# Mutating an antibody Fv against a MarR-type helix-turn-helix protein

The surface this Fv covers on its target, an HTH marR-type domain-containing protein, runs from polar, charged helices across partly hydrophobic strands to a loop carrying aspartates and neighbouring arginines. None of these binders has been made or assayed, so every structure and outcome is a prediction.

Target sequence: MPTADDDHLVEEWRALQGTYFRTSGALERRLEADFGIGLSEFETLDLTDGLMNTTEGSPCAMKDLREVSCLTQSALSRVVDRLEKAGLIERSICDQDRRAMFVRLTSAGVDLHRDAQRVHRELLRDNLAATS

Starting Fv: VH: QVQLVQSGAEVKKPGSSVKVSCKASGYNFNDYLYEWVRQAPGQGLEWMGIIGYDNSVGDYNQRFKGRVTITADESTSTAYMELSSLRSEDTAVYYCARFAIDYDSDEDLWGQGTLVTVSS VL: DIVMTQTPLSLSVTPGQPASISCRSSQSLVNKDGKDLLHWYLQKPGQSPQLLIYEVSNRFSGVPDRFSGSGSGTDFTLKISRVEAEDVGVYYCMQALNSPITFGQGTKLEIK

Modelled complex:
Amino acid sequence: MPTADDDHLVEEWRALQGTYFRTSGALERRLEADFGIGLSEFETLDLTDGLMNTTEGSPCAMKDLREVSCLTQSALSRVVDRLEKAGLIERSICDQDRRAMFVRLTSAGVDLHRDAQRVHRELLRDNLAATS
Amino acid sequence: QVQLVQSGAEVKKPGSSVKVSCKASGYNFNDYLYEWVRQAPGQGLEWMGIIGYDNSVGDYNQRFKGRVTITADESTSTAYMELSSLRSEDTAVYYCARFAIDYDSDEDLWGQGTLVTVSS
Amino acid sequence: DIVMTQTPLSLSVTPGQPASISCRSSQSLVNKDGKDLLHWYLQKPGQSPQLLIYEVSNRFSGVPDRFSGSGSGTDFTLKISRVEAEDVGVYYCMQALNSPITFGQGTKLEIK
Repeated sequence: MPTADDDHLVEEWRALQGTYFRTSGALERRLEADFGIGLSEFETLDLTDGLMNTTEGSPCAMKDLREVSCLTQSALSRVVDRLEKAGLIERSICDQDRRAMFVRLTSAGVDLHRDAQRVHRELLRDNLAATS
Repeated sequence: QVQLVQSGAEVKKPGSSVKVSCKASGYNFNDYLYEWVRQAPGQGLEWMGIIGYDNSVGDYNQRFKGRVTITADESTSTAYMELSSLRSEDTAVYYCARFAIDYDSDEDLWGQGTLVTVSS
Repeated sequence: DIVMTQTPLSLSVTPGQPASISCRSSQSLVNKDGKDLLHWYLQKPGQSPQLLIYEVSNRFSGVPDRFSGSGSGTDFTLKISRVEAEDVGVYYCMQALNSPITFGQGTKLEIK
């Protein structure tokens, strides 16, 4: 049974949801306007970039991308397809595991990610700091 | 519903070619690599090669170089293996397979096999 | 090419008894990440091969715990603690470290 203390938890949860949806909406609009990609596409590029940095720019394993992504496997699959068709990422076979699928940012993906990342971080600062 | 379905058995003459198809359904074809493995009657498994969905990612067993072409068609979610200059030694069951990227969540997926008989 | 050698090539086991299959590779199967890329497959009569054990010792989803794998480097073992009738088939080890991917010769398991 919910208690009076639980009402406070629900209020905190709803405030968090409000911040999330407003911030995500602002990000979606700005990323679409400036770069022609959505938030899921950007976050996937951002995660791929981060994983590649841990391997000195080498392609990252698709398995690792699945593990760090907040998307379901099917949603991530669709996003990766869109990014590859847009020329922003590409798939490859692993040198040291001939059955592993790897992904990397293309040069176009690196350039777009760099510019979009600045905008993404700026909007996060503006929206998250303003709501605290 | 997640499956690989191969084309039917074929009887071929020496010197001819065979092209076996492997159609994927129930998942996104582009997420995986597709392998071809053959098995002669009473014999073990022999790896032939691997291909990605866009034909730019692949590798072949050098013993088949010059005779094997492995391709994929993203639009129909189908992988193909073509073997030319057939010999009686090429009589085998040819399997396609999708190997798991993540062993915790992916299915181990093999086609049903395609018997190719090469006889004079 | 990495040569994979299995012993024995044939094994006849009374139900309920253990079985052990050896696989030896001509070179180390350890990759840069320290993983041994050695896998075990079972091909039941009239069926396609199916994954049994991956990366030496990990049971694939749905594989009974009576199957276990061990080993490292060049020497690997598949064990069945209590053989059952459904375990009949041909067992293959396989390396995925280097191209071409290669299989052992297979070990045929039969029930007495």

Binder residues are labelled HC (heavy chain) or LC (light chain), and unlabelled residues are the target's. Numbering is sequential along each chain and follows no antibody scheme.

At the start, CDR-H1 lies against the helical surface around S77, CDR-H2 spans E84 and the strand from R91 to I93, and CDR-H3 reaches R66. CDR-L1 meets Q96 and D97 in the loop, and both chains contact R98 and R99. Each variant is built on the best design so far, the parent.

## HC G52L

With HC G52L, in CDR-H2, the modelled interaction gets stronger. The glycine has no persistent contact, whereas leucine rests against R91, probably filling space beside the arginine's aliphatic stem. Elsewhere, LC K32 gains a backbone hydrogen bond to Q96 and LC S99 meets R98, while HC Y32 loses its hydrogen bond to Q73. This variant becomes the parent.

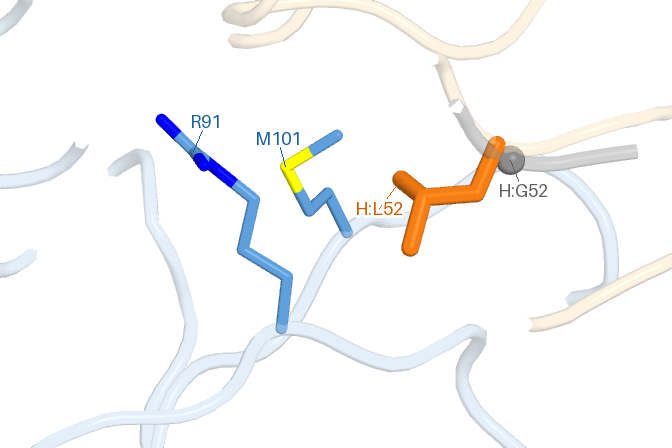
HC G52L beside R91 and M101, with the old side chain in gray, the new one in orange and target residues in blue. Only one of the repeated predictions is pictured each time, with dashes for its possible hydrogen bonds; the discussion ignores those that don't recur across predictions.

## LC K32Y

The CDR-L1 variant LC K32Y is superior by the score. Lysine touches only Q96, through packing and a backbone hydrogen bond. Tyrosine keeps both and also lies against C94 and F102, a nonpolar patch that plausibly suits a ring better than a flexible, charged chain. The mutation is carried forward.

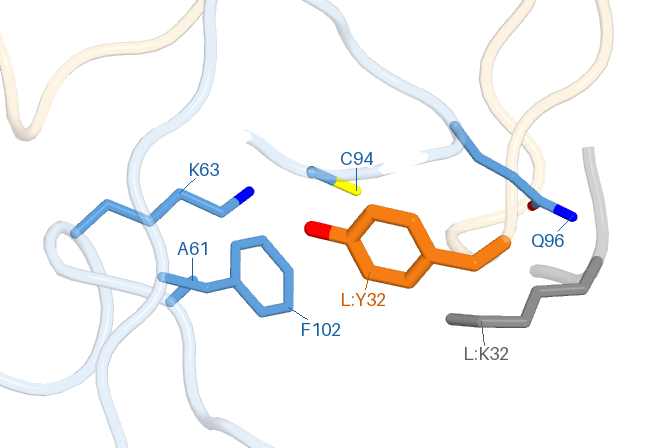
LC K32Y with target residues including C94, Q96 and F102.

## HC I101D

HC I101D, in CDR-H3, leaves the modelled interaction about the same. Isoleucine sits against M62 and M101; aspartate instead forms a salt bridge with R66 and touches A100. The bridge between HC D54 and K85 also disappears. The new charge pair seems roughly to repay what is lost, and the parent stays.

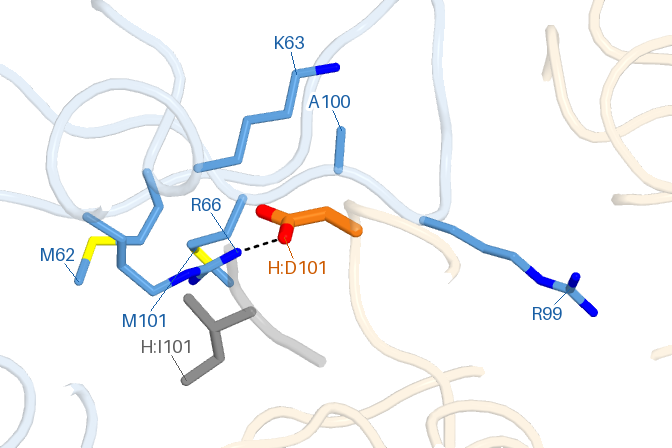
HC I101D near M62, R66, A100 and M101, with the old binder laid onto the new pose.

## HC D31E, HC D54N and LC A96L

The variant combining HC D31E, HC D54N and LC A96L is expected to be a stronger binder. In CDR-H1, HC D31 touches Q73 and hydrogen-bonds to S74, while glutamate simply rests on S74. In CDR-H2, HC D54 pairs with K85 and R91 but also sits near the acidic D81 and E84. Asparagine gives up the bridges, sheds that likely repulsion and hydrogen-bonds to E84.

In CDR-L3, LC L96 keeps alanine's backbone-to-backbone bond with R98 and adds packing against R99. HC Y53 also gains contact with D81, and HC D104 a bridge to R66. No mutation can take the credit alone, and all three enter the parent.

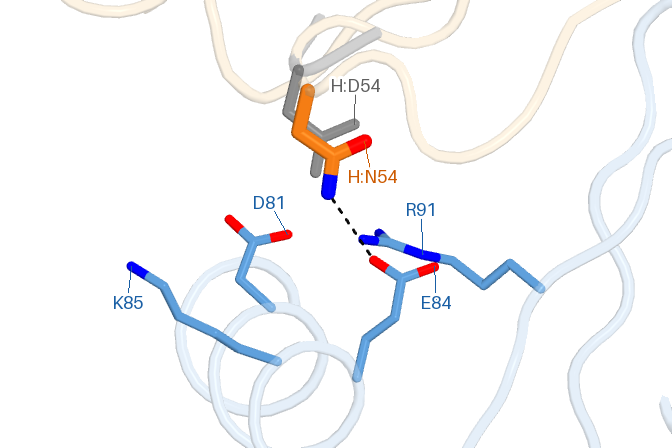
HC D54N among D81, E84, K85 and R91.

## HC N54Y

HC N54Y is inferior by the score. Tyrosine trades the hydrogen bond to E84 for packing against R91. Meanwhile HC L52 comes off R91, and HC Y53 loses its hydrogen bonds to D81 and R91. The ring appears to compete with its CDR-H2 neighbours, and asparagine is retained.

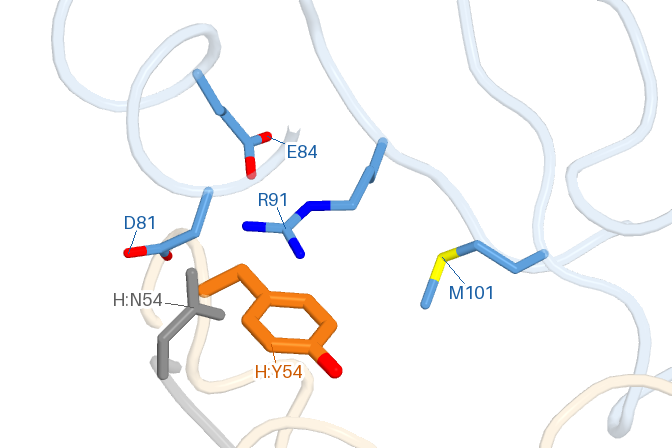
HC N54Y with D81, E84, R91 and M101.

## LC N31Y

With LC N31Y, in CDR-L1, the modelled interaction gets much weaker. The parent's asparagine lies against Q96, but the variant cannot be placed reliably, so no new contacts are available to explain the loss. A ring may simply be too large here. The parent stands.

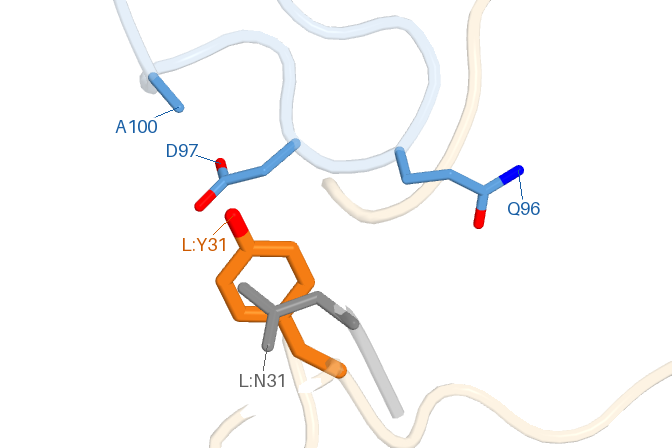
LC N31Y with Q96, D97 and A100.

## LC L96V

LC L96V is level with the parent by the score. Like leucine, valine makes the main-chain bond to R98 and leans on R99, suggesting that a shorter aliphatic side chain suffices. HC D104 loses its bridge to R66, and LC N31 and LC Y32 their packing with Q96, at no evident net cost. Leucine stays.

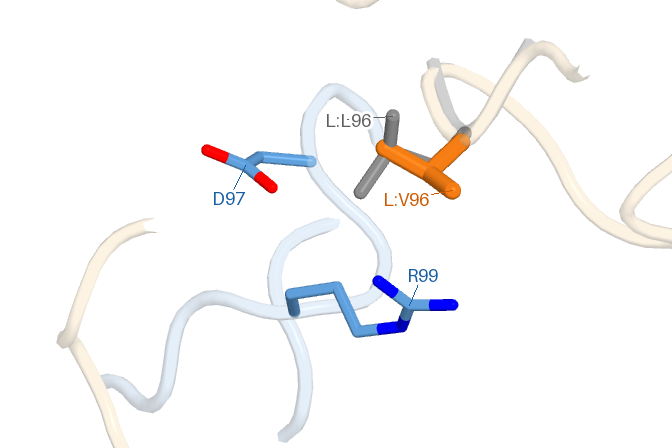
LC L96V beside D97 and R99.

## LC I101Y

The CDR-L3 variant LC I101Y is expected to be a weaker binder. Both side chains touch R98, but the surroundings rearrange. HC E35 switches its salt bridge from R99 to R98, HC D59 loses its bridge to R98, and HC D102 leaves K63. Although HC I50 and HC F99 gain packing with R98, the larger ring probably upsets the pairing of the loop's arginines. The parent keeps isoleucine.

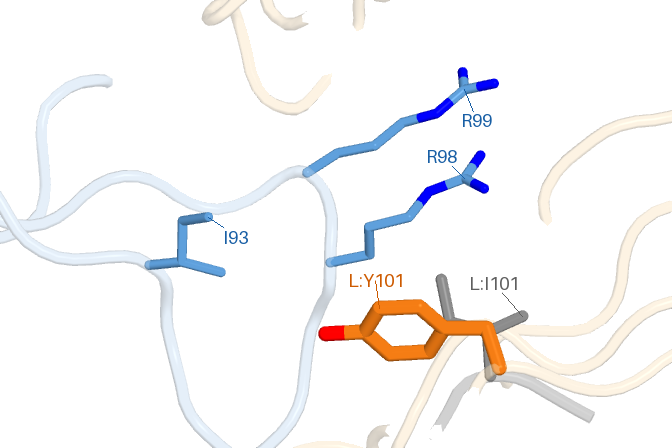
LC I101Y with I93, R98 and R99.

## LC L96I

After LC L96I, the modelled interaction is essentially unchanged. Isoleucine reproduces leucine's backbone bond to R98 and its contact with R99, though the HC D104 bridge to R66 drops out. This position seems indifferent to where the side chain branches. The mutation is not kept.

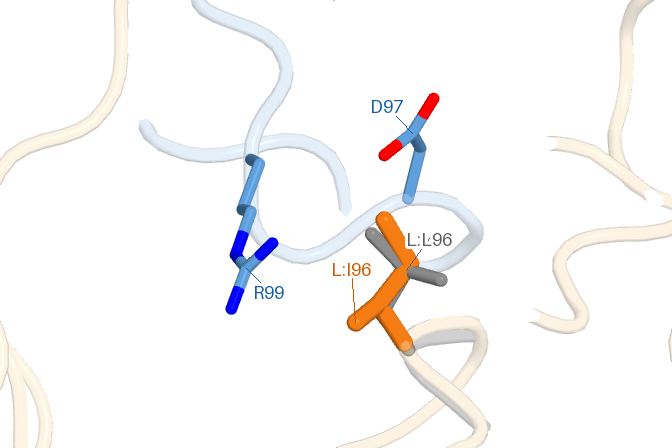
LC L96I beside D97 and R99.

## LC N98Q

The LC N98Q variant is expected to bind about as well as the parent. At this CDR-L3 position, both amides only graze D95 and R98, so the extra methylene presumably has little to act on. The HC D104 bridge to R66 is again lost without apparent penalty, and the parent is unchanged.

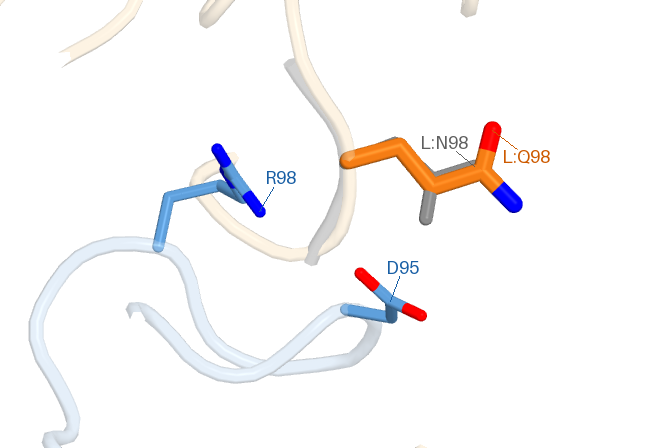
LC N98Q near D95 and R98.

## HC S56D and LC N31T

Together, HC S56D and LC N31T are neither superior nor inferior by the score. In CDR-H2, serine's hydrogen bond to E84 gives way to an aspartate that presses against that like charge but bridges to R91. LC T31 keeps asparagine's packing with Q96 and adds a hydrogen bond to its backbone.

HC N28 and HC N30 gain contacts with S74, while the HC N54 bond to E84, the HC D104 bridge to R66 and the LC D33 bridge to K63 go. Gains and losses may cancel, and neither mutation is carried forward.

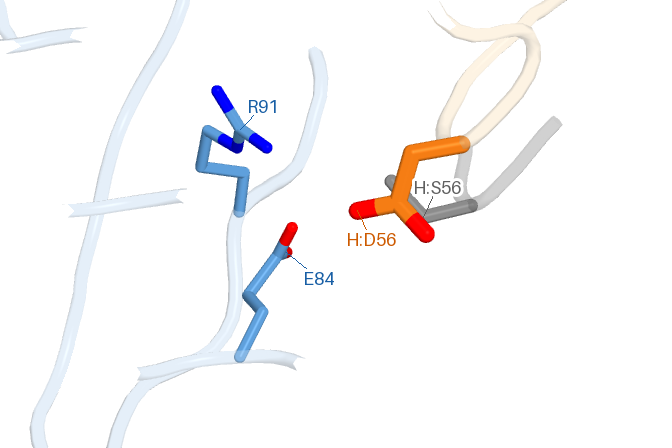
HC S56D with E84 and R91.

## HC E31L and HC I101D

Pairing HC E31L with HC I101D makes the modelled interaction stronger. Leucine lies against Q73, where glutamate touched S74, and aspartate exchanges isoleucine's contact with M101 for a bridge to R66. HC D102 and HC D104 lose their own bridges to R66, and HC D102 leaves K63. HC N28 gains a hydrogen bond to S74, while HC E35 and LC M94 close in on R99.

HC I101D alone is neutral on an earlier parent, which hints at the leucine or the combination, but the leucine is not tried separately. Both mutations join the parent.

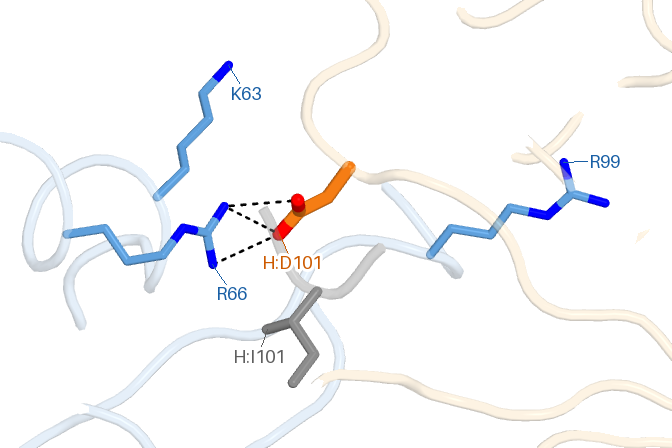
HC I101D near K63, R66 and R99, with the old binder laid onto the new pose.

## HC N30P, HC F99L and LC L97F

The variant with HC N30P, HC F99L and LC L97F is far inferior by the score. In CDR-H1, proline loses asparagine's backbone hydrogen bond to S77 and finds no lasting contact. HC L99 in CDR-H3 still touches R99, and LC F97 in CDR-L3 still touches Q96.

HC L31 gains contact with S77, but the hydrogen bonds from HC N28 to S74 and HC Y53 to S77 go, as does HC E35's packing with R99. Proline, rigid and lacking a backbone NH, is a plausible cause, although the effects cannot be separated. None of the three is kept.

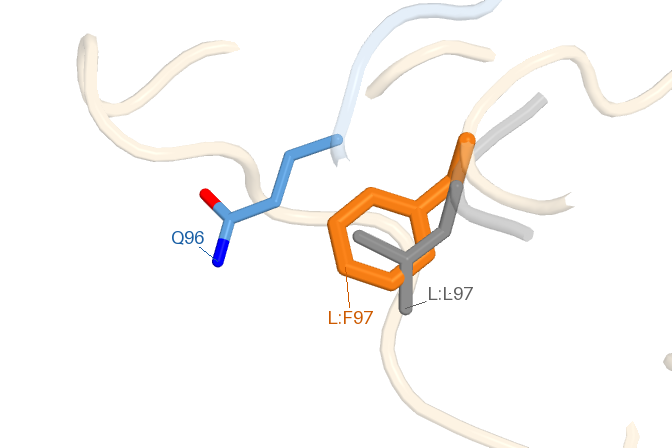
LC L97F beside Q96.

## LC L96F and LC S99R

With LC L96F and LC S99R, both in CDR-L3, the Fv is expected to be a much weaker binder. Phenylalanine preserves leucine's contacts with R98 and R99. Arginine replaces a serine nestled against R98, bringing positive charges together. Across the interface, CDR-H1 loses contacts with Q73, S74 and S77. Repulsion is a reasonable explanation, but the ring's bulk may contribute. The parent remains.

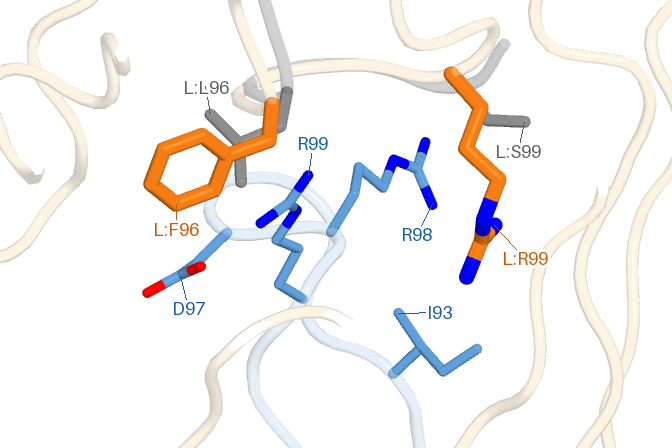
LC L96F and LC S99R with I93, D97, R98 and R99.

## HC S56E

HC S56E makes the modelled interaction much weaker. A hydroxyl that hydrogen-bonds to E84 becomes a carboxylate pushed against it. Unlike the earlier aspartate, glutamate has no bridge to R91 and no accompanying mutation, which may leave the repulsion uncompensated. Serine stays.

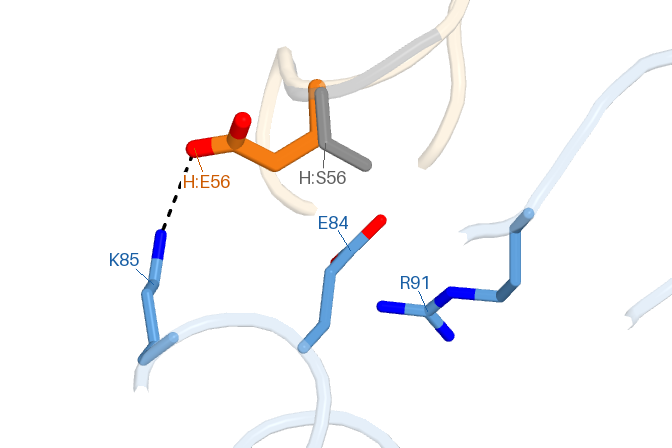
HC S56E with E84, K85 and R91.

## HC L52D

By the score, HC L52D is inferior to the parent. Leucine's packing against R91 and M101 gives way to a bridge with R91, close to the like charge of E84. HC S56 gains a hydrogen bond to R91 and HC E74 a bridge to K85, but HC Y53 loses its bonds to S77 and R91. The site apparently prefers nonpolar bulk to another charge, and leucine is retained.

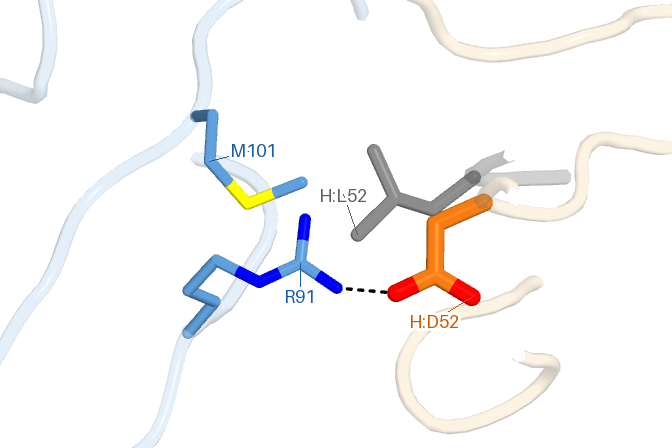
HC L52D beside R91 and M101.

## The resulting Fv

The best design is the variant made by HC E31L and HC I101D, and it is expected to be a much stronger binder than the starting Fv. Relative to the start, it carries HC D31L, HC G52L, HC D54N, HC I101D, LC K32Y and LC A96L. Its interface is predicted with confidence.

Final sequence: VH: QVQLVQSGAEVKKPGSSVKVSCKASGYNFNLYLYEWVRQAPGQGLEWMGIILYNNSVGDYNQRFKGRVTITADESTSTAYMELSSLRSEDTAVYYCARFADDYDSDEDLWGQGTLVTVSS VL: DIVMTQTPLSLSVTPGQPASISCRSSQSLVNYDGKDLLHWYLQKPGQSPQLLIYEVSNRFSGVPDRFSGSGSGTDFTLKISRVEAEDVGVYYCMQLLNSPITFGQGTKLEIK

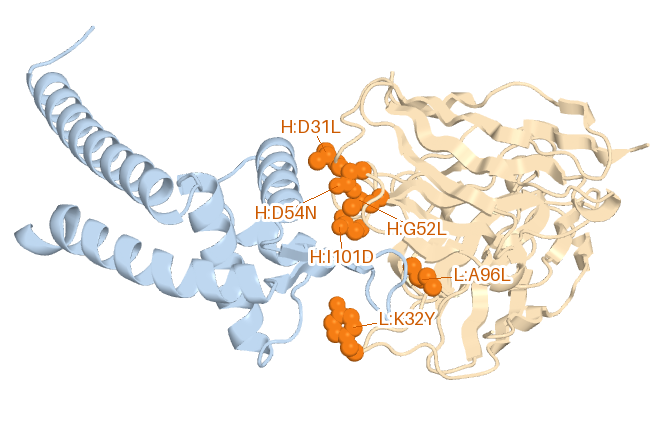
The whole final complex, with the target in pale blue, the binder in pale orange and side chains that differ from the start as orange spheres.

## What this target wants from a binder

The predictions most clearly favor added packing along the strands: leucine at HC 52 against R91 and M101, and tyrosine at LC 32 against F102 and nearby C94 and Q96. On the helices, they favor leucine at HC 31 by Q73 in combination with aspartate at HC 101 opposite R66. Beside D81 and E84, they prefer small, neutral hydrogen-bonding residues, HC N54 and HC S56, with HC Y53 left free to reach S77 and R91.

At the target's loop, the favored arrangement pairs HC E35 with R99 and HC D59 with R98. LC 96 bonds to the backbone of R98 and accepts leucine, valine or isoleucine about equally.

The predictions disfavor tyrosine at LC 31, LC 101 and HC 54, and acids near E84, particularly glutamate at HC 56 and aspartate at HC 52. Proline at HC 30 and arginine at LC 99 are suspect too, though seen only in combinations. On a surface of such mixed charge, judge any new salt bridge by the like charges it approaches and the packing it replaces.